Nanobody against a DUF4279 domain from Myxococcus: mutations at the interface

The target is a DUF4279 domain-containing protein from Myxococcus, and the sequence used here may be one domain of it. The binder is a nanobody, a single antibody domain that grips its target mostly through three loops, CDR1, CDR2 and CDR3. Nothing here is measured at the bench: the structures are computed, and each mutation's effect is judged by how confident a structure prediction model is in the resulting interface. Residues are counted sequentially along each chain, so antibody numbering schemes do not apply.

Target sequence: MNSPAPPDRKSVTYFLNVDLDIEGQDIVELVKAFESRASVLHHTSTKASFELLDQPPDPDTAIRDLCAVIEALPSEARQRWDECTRRTFSIGISAGVETHSRSWALAPDTLRLITQLRANIDVTVYAPCPEFNIPA

Starting nanobody: QVQLVESGGGLVQPGGSLRLSCVASGFLSRLSALNWFRQAPGKEREFVAGVILSQNITYYADSVKGRFTVSRDDAKNTVYLQMNSLKPEDTGVYYCKRFHLKFREELWGQGTQVTVSS

Predicted complex (target, then binder):
């Protein structure tokens, strides 16, 4: 990974989004069922990522909203969810060079929902990236 | 597949204004940065201004600060570049670029010509 551009005094650490990442043998109906509530990103025959159309400001709210979408799925789509080989809430964070610390919490009720849906959590921390947040 | 289409370029006198539009044909992920670049004849593309969609954080090249403003209309999947107090050195083809941070994917528009000339 290339070094970041020269320091930008506005470079702070912040929450980007939560993606829902899935992997499975037959996800077509699951993808269709999500389209009214989420945008499908990077779809292949066995993998997809979903992003809420209305994006909450923090990971706890985003995960709860995604859980609500999953819990409202029609029975065939919910069956495809249950048959996925991987179900992941992927929390994205942009790292800054000036932030001493930032923290985000997940509530116990949110953790319970994640477990009930048989999903896991990934946290991805993106280093400063000139193509994204530090222009040349 | 998402496409970007720029519009709003044209011929304008020094001191004039133009507003460029970059319209996306599909959903723009919050992991996207939407950046404007420009290219004068015989020169390399240079960054002008941009916005990080997740936090609506805008940033500008020093040469355009105070004169150019980035804004967006999410309902129309559009990012704007308002260019005021235009100078001959602002002349060039203006391109919109989307960079997706997670997948590290770039997408460029076709460009729109801006000419600042008396």
């Amino acid at each position: 990974m290339n070094s970041p551009a020269p320091p930008d005094r506005k470079s702070v650490t912040y929450f980007l989004n939560v993606d829902l990442d899935i992997e499975g043998q037959d996800i077509v109906e699951l993808v269709k069922a999500f389209e009214s509530r989420a945008s499908v990103l990077h779809h292949t025959s066995t993998k997809a990522s979903f992003e809420l159309l209305d994006q909450p400001p923090d990971p706890d709210t985003a995960i709860r909203d995604l859980c609500a979408v999953i819990e409202a799925l029609p029975s065939e789509a919910r069956q495809r969810w249950d048959e996925c080989t991987r179900r992941t809430f992927s929390i994205g964070i942009s790292a800054g060079v000036e932030t001493h610390s930032r923290s985000w919490a997940l509530a116990p009720d949110t953790l319970r929902l994640i477990t009930q849906l048989r999903a896991n959590i990934d946290v991805t921390v993106y280093a400063p990236c000139p193509e994204f947040n530090i222009p040349a | 597949q998402v496409q970007l289409v720029e519009s709003g370029g044209g011929l304008v006198q020094p001191g004039g204004s133009l507003r460029l539009s970059c319209v996306a044909s599909g959903f723009l992920s919050r992991l996207s940065a939407l950046n404007w670049f420009r290219q004068a004849p015989g020169k390399e593309r240079e960054f002008v201004a941009g916005v990080i969609l997740s936090q609506n954080i805008t940033y500008y090249a020093d040469s355009v600060k105070g004169r150019f403003t980035v804004s967006r209309d999410d309902a129309k999947n559009t990012v704007y570049l308002q260019m005021n107090s235009l100078k001959p050195e602002d002349t060039g083809v203006y391109y919109c670029k989307r960079f997706h941070l997670k997948f590290r994917e770039e997408l460029w528009g076709q460009g729109t010509q801006v000419t600042v000339s008396s």

The modelled site combines strand residues of the target, from Tyr14 to Asp21 and around Leu41 and Glu51, with its C-terminal stretch from Tyr126 to Ala136. It is largely greasy, with acidic spots at Asp19, Asp21, Glu51 and Glu131. In the starting nanobody, CDR1 lies near Glu51 and Leu16, CDR2 reaches Tyr14 and Phe132, and CDR3 places Phe99 and Leu101 against Cys129 and Phe132, while Lys102 forms salt bridges with Asp19 and Asp21. This nanobody is the first parent. Each step changes the current parent, and a variant becomes the new parent only if it is predicted to bind better.

The first step joins two mutations, serine 29 to arginine in CDR1 and phenylalanine 103 to tryptophan in CDR3. In the parent, Ser29 hydrogen-bonds to target Glu51, and Phe103 packs against target Leu41 and His42. The affinity of the double mutant, set against the parent, is predicted to come out about even, so the parent stays. Arg29 now packs on Leu41 and its side chain bonds to that residue's backbone, while Trp103 keeps no steady contact. A new polar contact at 29 may offset what is lost at 103, but the pair cannot be separated.

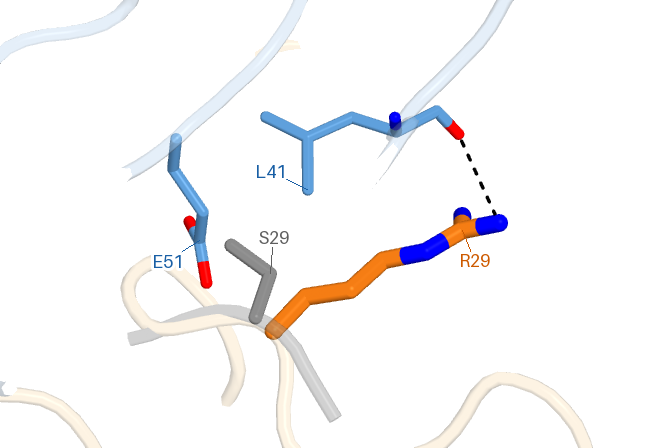
Serine 29 to arginine, with the old side chain in gray, the new one in orange and target residues Leu41 and Glu51 in blue. Here and below, any dashes link polar atoms that lie close in one sampled model; the text goes by what most predictions agree on, which may be fewer bonds.

The next step takes the same CDR3 position alone: phenylalanine 103 to leucine. The parent's ring rests on target Leu41 and His42. With leucine 103 in place, binding to the target is presumably maintained, and the parent is kept. The smaller side chain only grazes Leu41 and His42, and the nearby binder residue Glu105 loses its hydrogen bond to His42. Binder Ile52 gains packing on target Tyr14, which may compensate, though the contacts do not settle the matter.

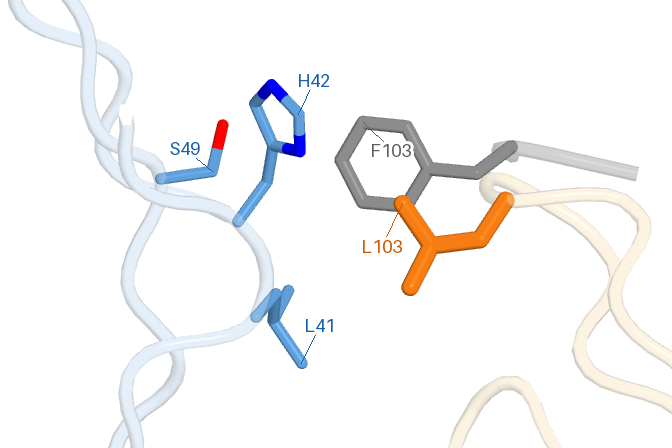
Phenylalanine 103 to leucine, shown with target residues Leu41, His42 and Ser49.

In CDR2, the mutation is tyrosine 59 to phenylalanine, which removes only a hydroxyl group. Tyr59 uses its side chain to hydrogen-bond to the backbone of target Phe132, and it packs on Asn133 and Pro135. As for what happens to binding, the prediction is that it stays about where it was, and the parent does not change. Phe59 loses the hydrogen bond and the packing on Asn133 but still covers Pro135. The retained aromatic ring may be enough here.

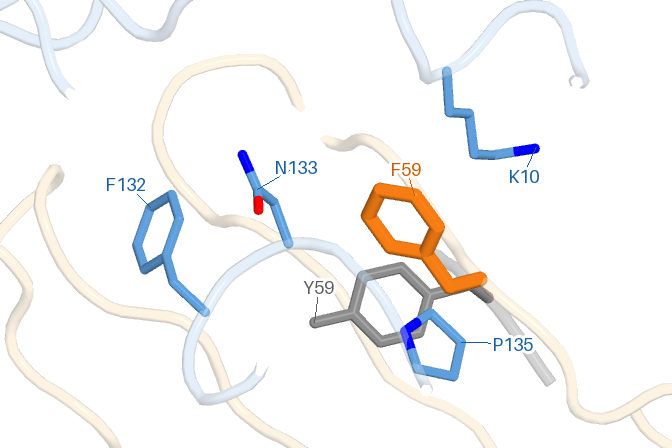
Tyrosine 59 to phenylalanine, shown with target residues Lys10, Phe132, Asn133 and Pro135.

Two mutations then come together: alanine 33 to glycine in CDR1 and phenylalanine 99 to glutamine in CDR3. Ala33 packs on target Phe132, and Phe99 sits against Cys129, Glu131 and Phe132. Predicted binding to the target after this pair: strongly reduced, tentatively. The parent remains. Both new residues make only slight contact, the whole pose shifts, and binder residues Ile57 and Leu101 let go of target Tyr14 and Cys129 respectively. Glycine has no side chain and glutamine is polar, so together they probably weaken a greasy patch; which one matters more is unresolved.

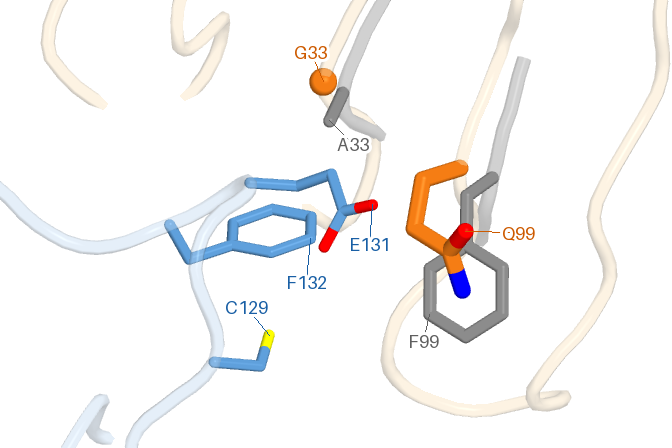
Alanine 33 to glycine and phenylalanine 99 to glutamine, shown with target residues Cys129, Glu131 and Phe132.

Position 29 returns with serine 29 to valine. The parent's serine hydrogen-bonds to target Glu51. Should the binder carry valine here, its affinity for the target is predicted to fall steeply, so the parent stands. The model gives no trustworthy placement for Val29, so its contacts cannot be read. A likely factor is that valine's side chain cannot form hydrogen bonds, whereas serine's and arginine's can.

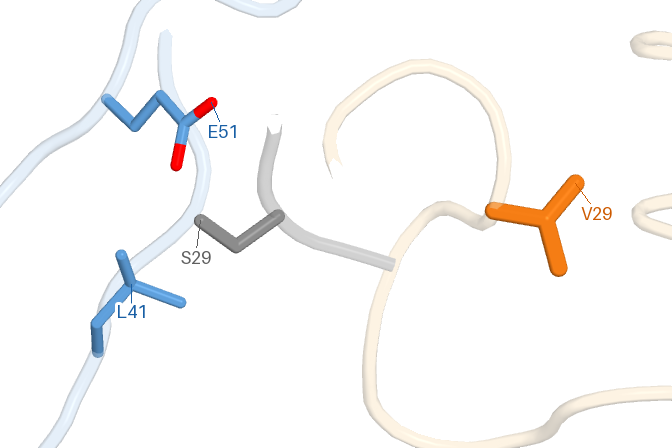
Serine 29 to valine, with the variant laid onto the earlier design's pose, shown with target residues Leu41 and Glu51.

The following step is serine 54 to leucine in CDR2. Ser54 is a small residue packed against target Leu16. Provided leucine 54 is present, the binder's hold on the target is expected to loosen by a large margin, and the parent is retained. Leu54 itself touches more of the target, adding Ser94 and Tyr126 to Leu16. Yet the pose shifts, and binder Phe27 loses Ser39, Glu51 and Leu53. The extra bulk may push the binder out of its earlier arrangement.

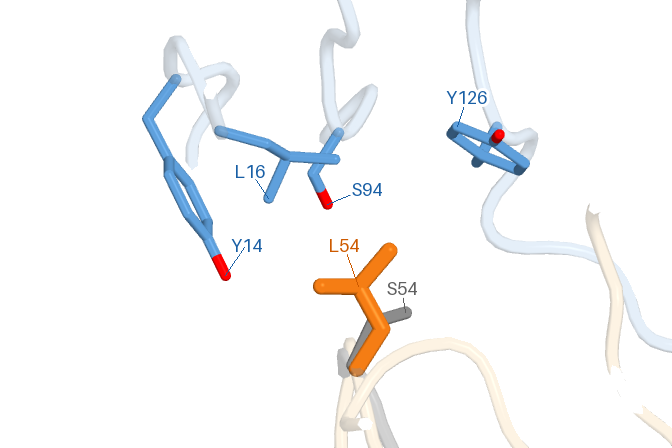
Serine 54 to leucine, with the old binder laid onto the new pose, shown with target residues Tyr14, Leu16, Ser94 and Tyr126.

Next, isoleucine 57 to methionine in CDR2 is paired with phenylalanine 99 to isoleucine in CDR3. Ile57 packs on target Tyr14, and Phe99 on Cys129, Glu131 and Phe132. The affinity of this double mutant, set against the parent, is predicted to come out far behind, and the parent is unchanged. Neither new side chain is placed reliably. Both replacements are still greasy, so loss of hydrophobic character does not explain the drop, and the contacts offer no better account.

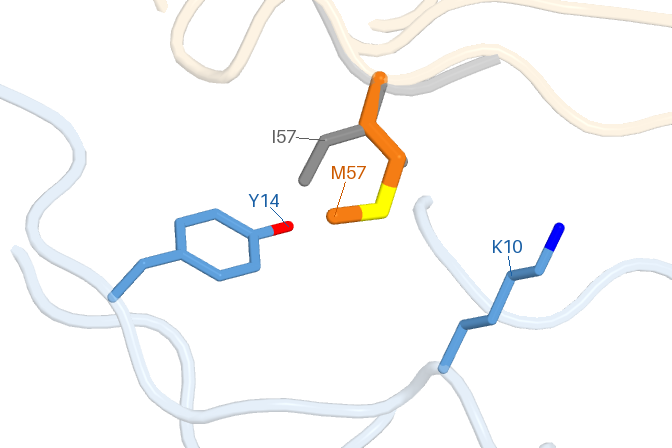
Isoleucine 57 to methionine, with the variant laid onto the earlier design's pose, shown with target residues Lys10 and Tyr14.

Another pair falls within CDR3: leucine 101 to isoleucine and phenylalanine 103 to tyrosine. Leu101 packs on target Tyr126, Cys129 and Phe132, while Phe103 packs on Leu41 and His42. With both applied, binding to the target is presumably enhanced, and this variant becomes the new parent. Ile101 keeps Tyr126 and Phe132 but not Cys129. Tyr103 keeps its packing and adds a hydrogen bond to Ser49, and binder Ile52 now reaches Arg9 and Tyr14. The hydroxyl that phenylalanine lacks is a plausible source of the gain, although the mutations were not tested apart.

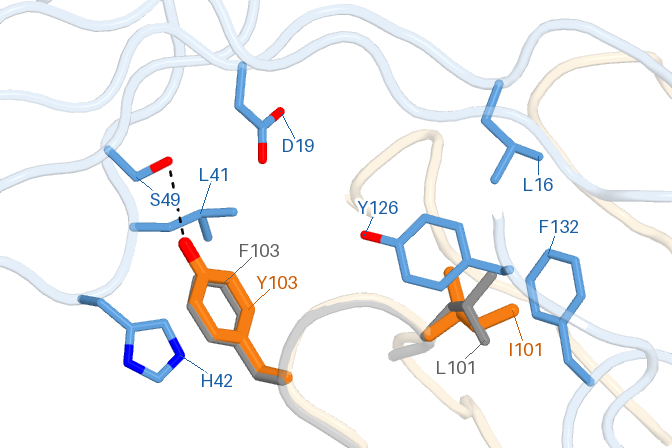
Leucine 101 to isoleucine and phenylalanine 103 to tyrosine, shown with target residues Leu16, Asp19, Leu41, His42, Ser49, Tyr126 and Phe132.

From this parent, phenylalanine 99 to serine is combined with isoleucine 101 to glutamine. Phe99 covers target Cys129, Glu131 and Phe132, and Ile101 covers Tyr126 and Phe132. What happens to binding with this pair is, by prediction, that it goes down sharply, so the parent is kept. Ser99 still meets Glu131 and Phe132, and Gln101 touches Leu16, Tyr126 and Phe132, but the pose shifts, and binder residues Asn35 and Phe47 lose Ile134. Placing two polar side chains in a greasy area is the probable trouble.

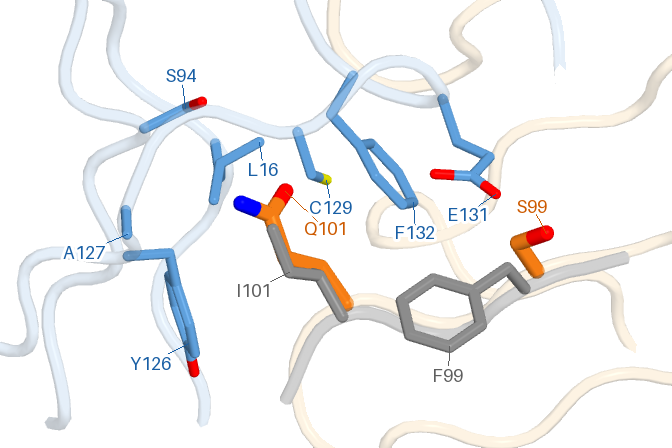
Phenylalanine 99 to serine and isoleucine 101 to glutamine, shown with target residues Leu16, Ser94, Tyr126, Ala127, Cys129, Glu131 and Phe132.

In CDR1, the mutation is phenylalanine 27 to tryptophan. Phe27 packs on target Ser39, Glu51 and Leu53. Predicted binding to the target after this change: unchanged or nearly so, tentatively. The parent stays in place. Trp27 holds all the same packing and adds a hydrogen bond to Glu51. The larger aromatic evidently fits in the model, but its added bond brings no clear predicted benefit, and the contacts do not say why.

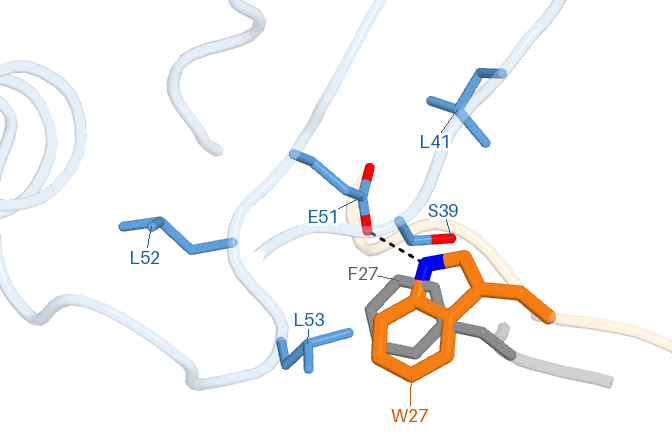
Phenylalanine 27 to tryptophan, shown with target residues Ser39, Leu41, Glu51, Leu52 and Leu53.

Position 59 is revisited with tyrosine 59 to methionine. In the current parent, Tyr59 packs on target Arg9, and its side chain hydrogen-bonds to the backbone of Phe132. Should the binder carry methionine here, its affinity is predicted to hold roughly steady, and the parent remains. Met59 packs on Asn133 instead, binder Phe47 gains Pro135, and Ile52 loses Arg9. As with phenylalanine, a greasy side chain appears to be an acceptable substitute.

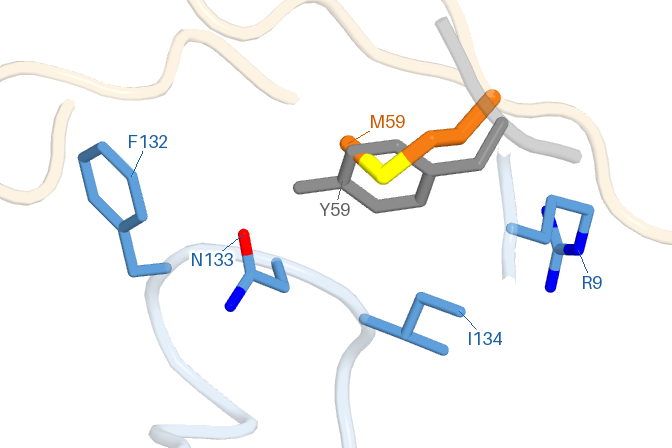
Tyrosine 59 to methionine, shown with target residues Arg9, Phe132, Asn133 and Ile134.

Arginine 30 to tyrosine is the next CDR1 mutation. Arg30 packs on target Asn17, Glu51 and Gln55, and its backbone hydrogen-bonds to Glu51. Provided tyrosine 30 is present, the binder's hold on the target is expected to stay about the same, so the parent does not move. Tyr30 keeps the backbone bond and the packing on Asn17 and Gln55, and its side chain bonds to the backbone of Leu53. Since the backbone bond does not depend on the side chain, its survival may help explain the tolerance.

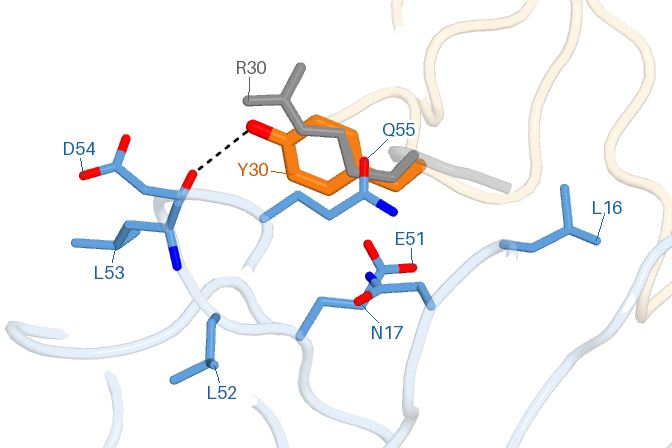
Arginine 30 to tyrosine, shown with target residues Leu16, Asn17, Glu51, Leu52, Leu53, Asp54 and Gln55.

Phenylalanine 99 to serine is now tried by itself. Phe99 packs on target Cys129, Glu131 and Phe132. The affinity of the serine variant, set against the parent, is predicted to come out about even, and the parent is retained. Ser99 touches only Glu131 and the pose shifts, but binder Arg30 forms a salt bridge with Glu51 and Leu31 picks up Asn17, which may make up the difference. The earlier sharp drop with serine 99 and glutamine 101 therefore points to the glutamine, or to the combination.

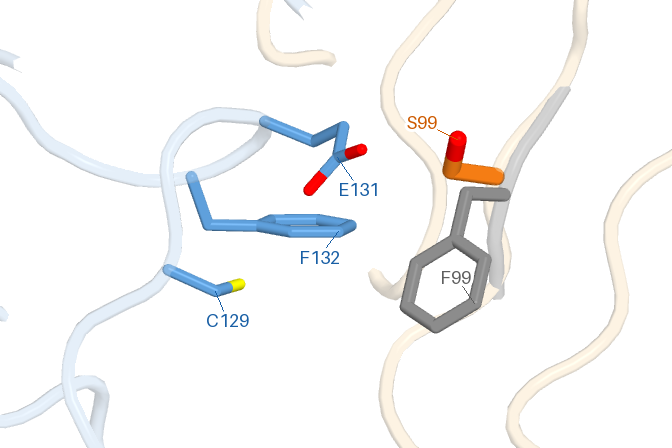
Phenylalanine 99 to serine, shown with target residues Cys129, Glu131 and Phe132.

The next mutation is leucine 31 to tryptophan in CDR1. Leu31 packs on target Leu16 alone. With tryptophan 31 applied, binding to the target is presumably enhanced, and the variant is carried forward as the new parent. Trp31 packs on Leu16, Asn17, Val18, Asp19, Gly92 and Tyr126, and it hydrogen-bonds to Asp19. A large aromatic side chain that can also hydrogen-bond probably suits this mix of greasy and acidic surface. Nearby, binder Tyr103 shifts its contact from His42 to His43.

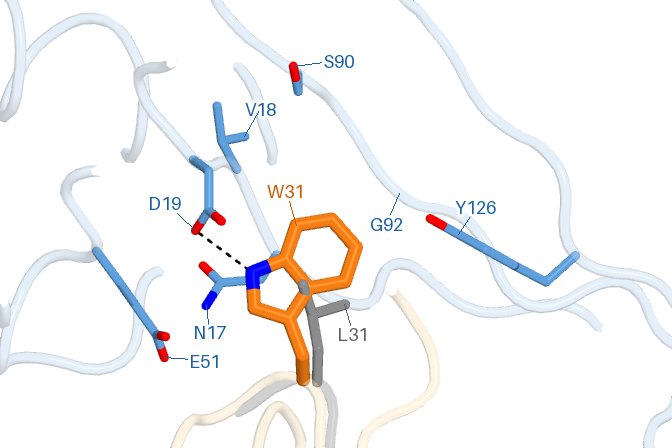
Leucine 31 to tryptophan, shown with target residues Asn17, Val18, Asp19, Glu51, Ser90, Gly92 and Tyr126.

Alanine 33 to isoleucine follows. Ala33 is a small CDR1 residue packed on target Phe132. What happens to binding is, by prediction, that it goes down, and the parent is kept. Ile33 still packs on Phe132, but the pose shifts: Trp31 loses Val18, Ile52 loses Phe132, and Phe47 trades Ile134 for Pro6 and Pro7. The added bulk is a likely cause.

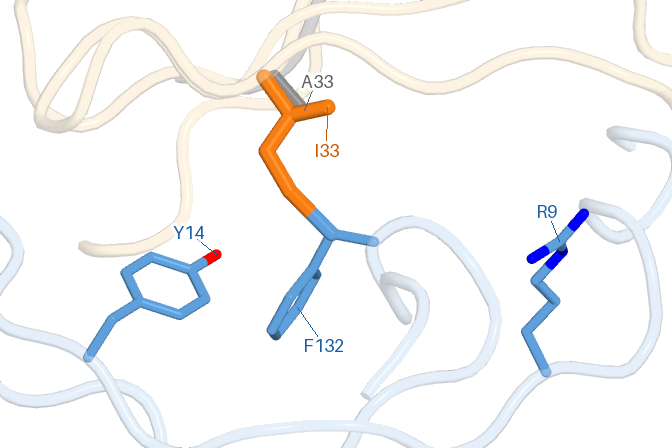
Alanine 33 to isoleucine, shown with target residues Arg9, Tyr14 and Phe132.

Position 27 comes up again, as phenylalanine 27 to leucine. The phenylalanine packs on target Ser39, Glu51 and Leu53. Predicted binding to the target after this mutation: essentially unchanged, tentatively. The parent stays. Leu27 keeps all of that packing and adds Gln55, while binder Tyr103 loses His43. Hydrophobic character seems to matter more here than an aromatic ring.

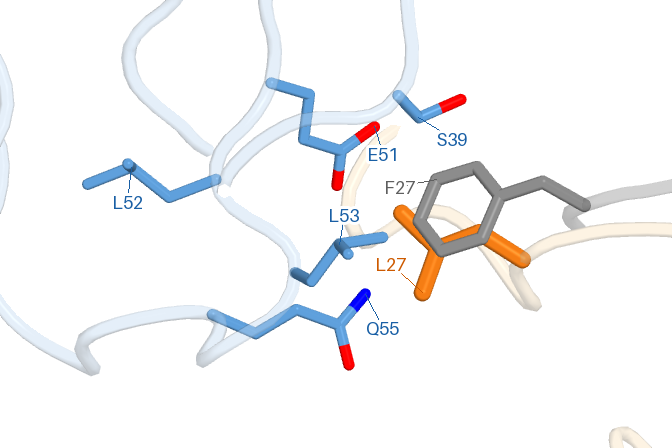
Phenylalanine 27 to leucine, shown with target residues Ser39, Glu51, Leu52, Leu53 and Gln55.

A pair then changes asparagine 35 to lysine in CDR1 and lysine 97 to tyrosine in CDR3. Asn35 packs on target Ile134, and the side chain of Lys97 hydrogen-bonds to the backbone of Glu131. Should the binder carry both, its affinity is predicted to hold about steady, leaving the parent as it is. Lys35 bonds to the backbone of Pro130, Glu131 and Asn133, while Tyr97 scarcely meets Glu131. The new lysine may take over the old one's role.

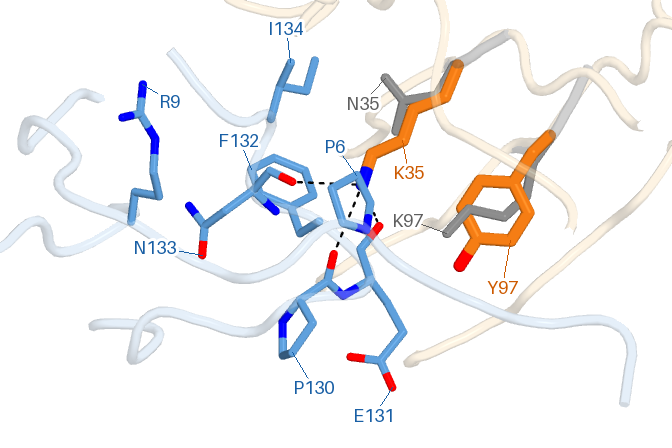
Asparagine 35 to lysine and lysine 97 to tyrosine, shown with target residues Pro6, Arg9, Pro130, Glu131, Phe132, Asn133 and Ile134.

Valine 51 to alanine trims a CDR2 residue that makes only marginal contact with target Arg9. Provided alanine 51 is present, the binder's hold on the target is expected to remain about the same, and the parent is not replaced. Ala51 has no steady contact, and binder Ser54 loses its bond to the backbone of Leu16. With so little contact to begin with, a small predicted effect is unsurprising.

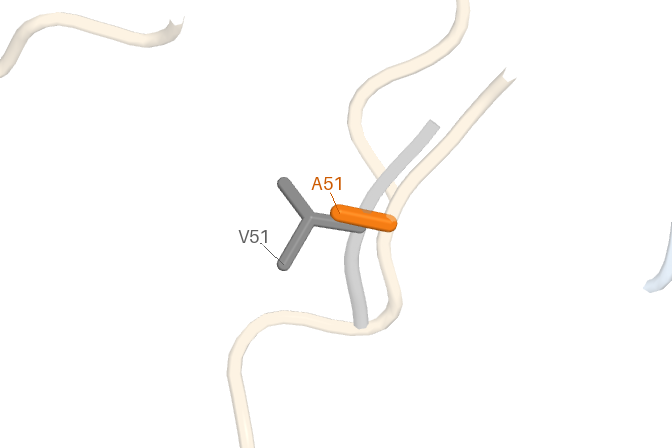
Valine 51 to alanine, a position with no target residue close enough to be drawn.

The overall best is thus the variant carrying tryptophan 31, isoleucine 101 and tyrosine 103, predicted to bind far better than the starting nanobody. Whether it really binds is unknown.

Final nanobody: QVQLVESGGGLVQPGGSLRLSCVASGFLSRWSALNWFRQAPGKEREFVAGVILSQNITYYADSVKGRFTVSRDDAKNTVYLQMNSLKPEDTGVYYCKRFHIKYREELWGQGTQVTVSS

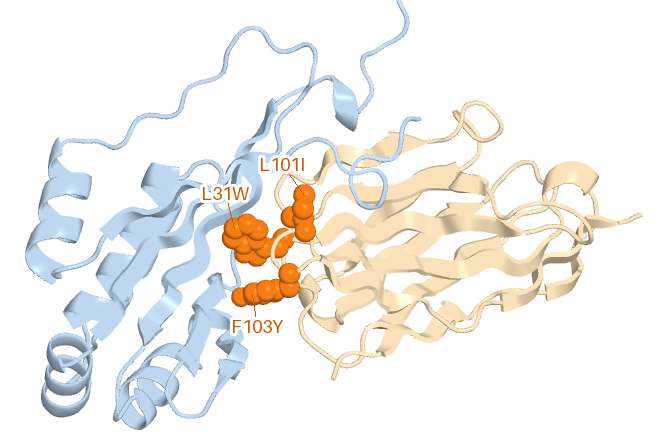
The whole final complex, with the target in pale blue, the binder in pale orange and the side chains that differ from the start as orange spheres.

What this target wants, as far as the predictions favor, is a broad greasy contact edged with polar bonds. Position 31 carries much of it and favors a large aromatic, with tryptophan spanning Leu16 to Asp19 and reaching Tyr126. Position 101 favors a greasy side chain against Tyr126 and Phe132; glutamine is best avoided, although it was only tried beside serine 99. At 103, tyrosine looks best for reaching Leu41 and Ser49, with the caveat that it arrived together with isoleucine 101. Position 29 favors a side chain able to hydrogen-bond near Glu51 and Leu41, and valine is a poor choice. Position 27 needs a greasy residue, aromatic or not.

Small residues are favored at 33 and 54, where isoleucine and leucine respectively are predicted to hurt. Positions 30, 51 and 59 tolerate the changes tried. Position 99 is less clear: serine alone is tolerated, but glutamine and isoleucine appeared only in pairs that fared badly. Lys102, facing Asp19 and Asp21, was never varied; its opposite charge makes it sensible to keep. Above all, a side chain that touches more of the target is no gain if it displaces the rest of the binder.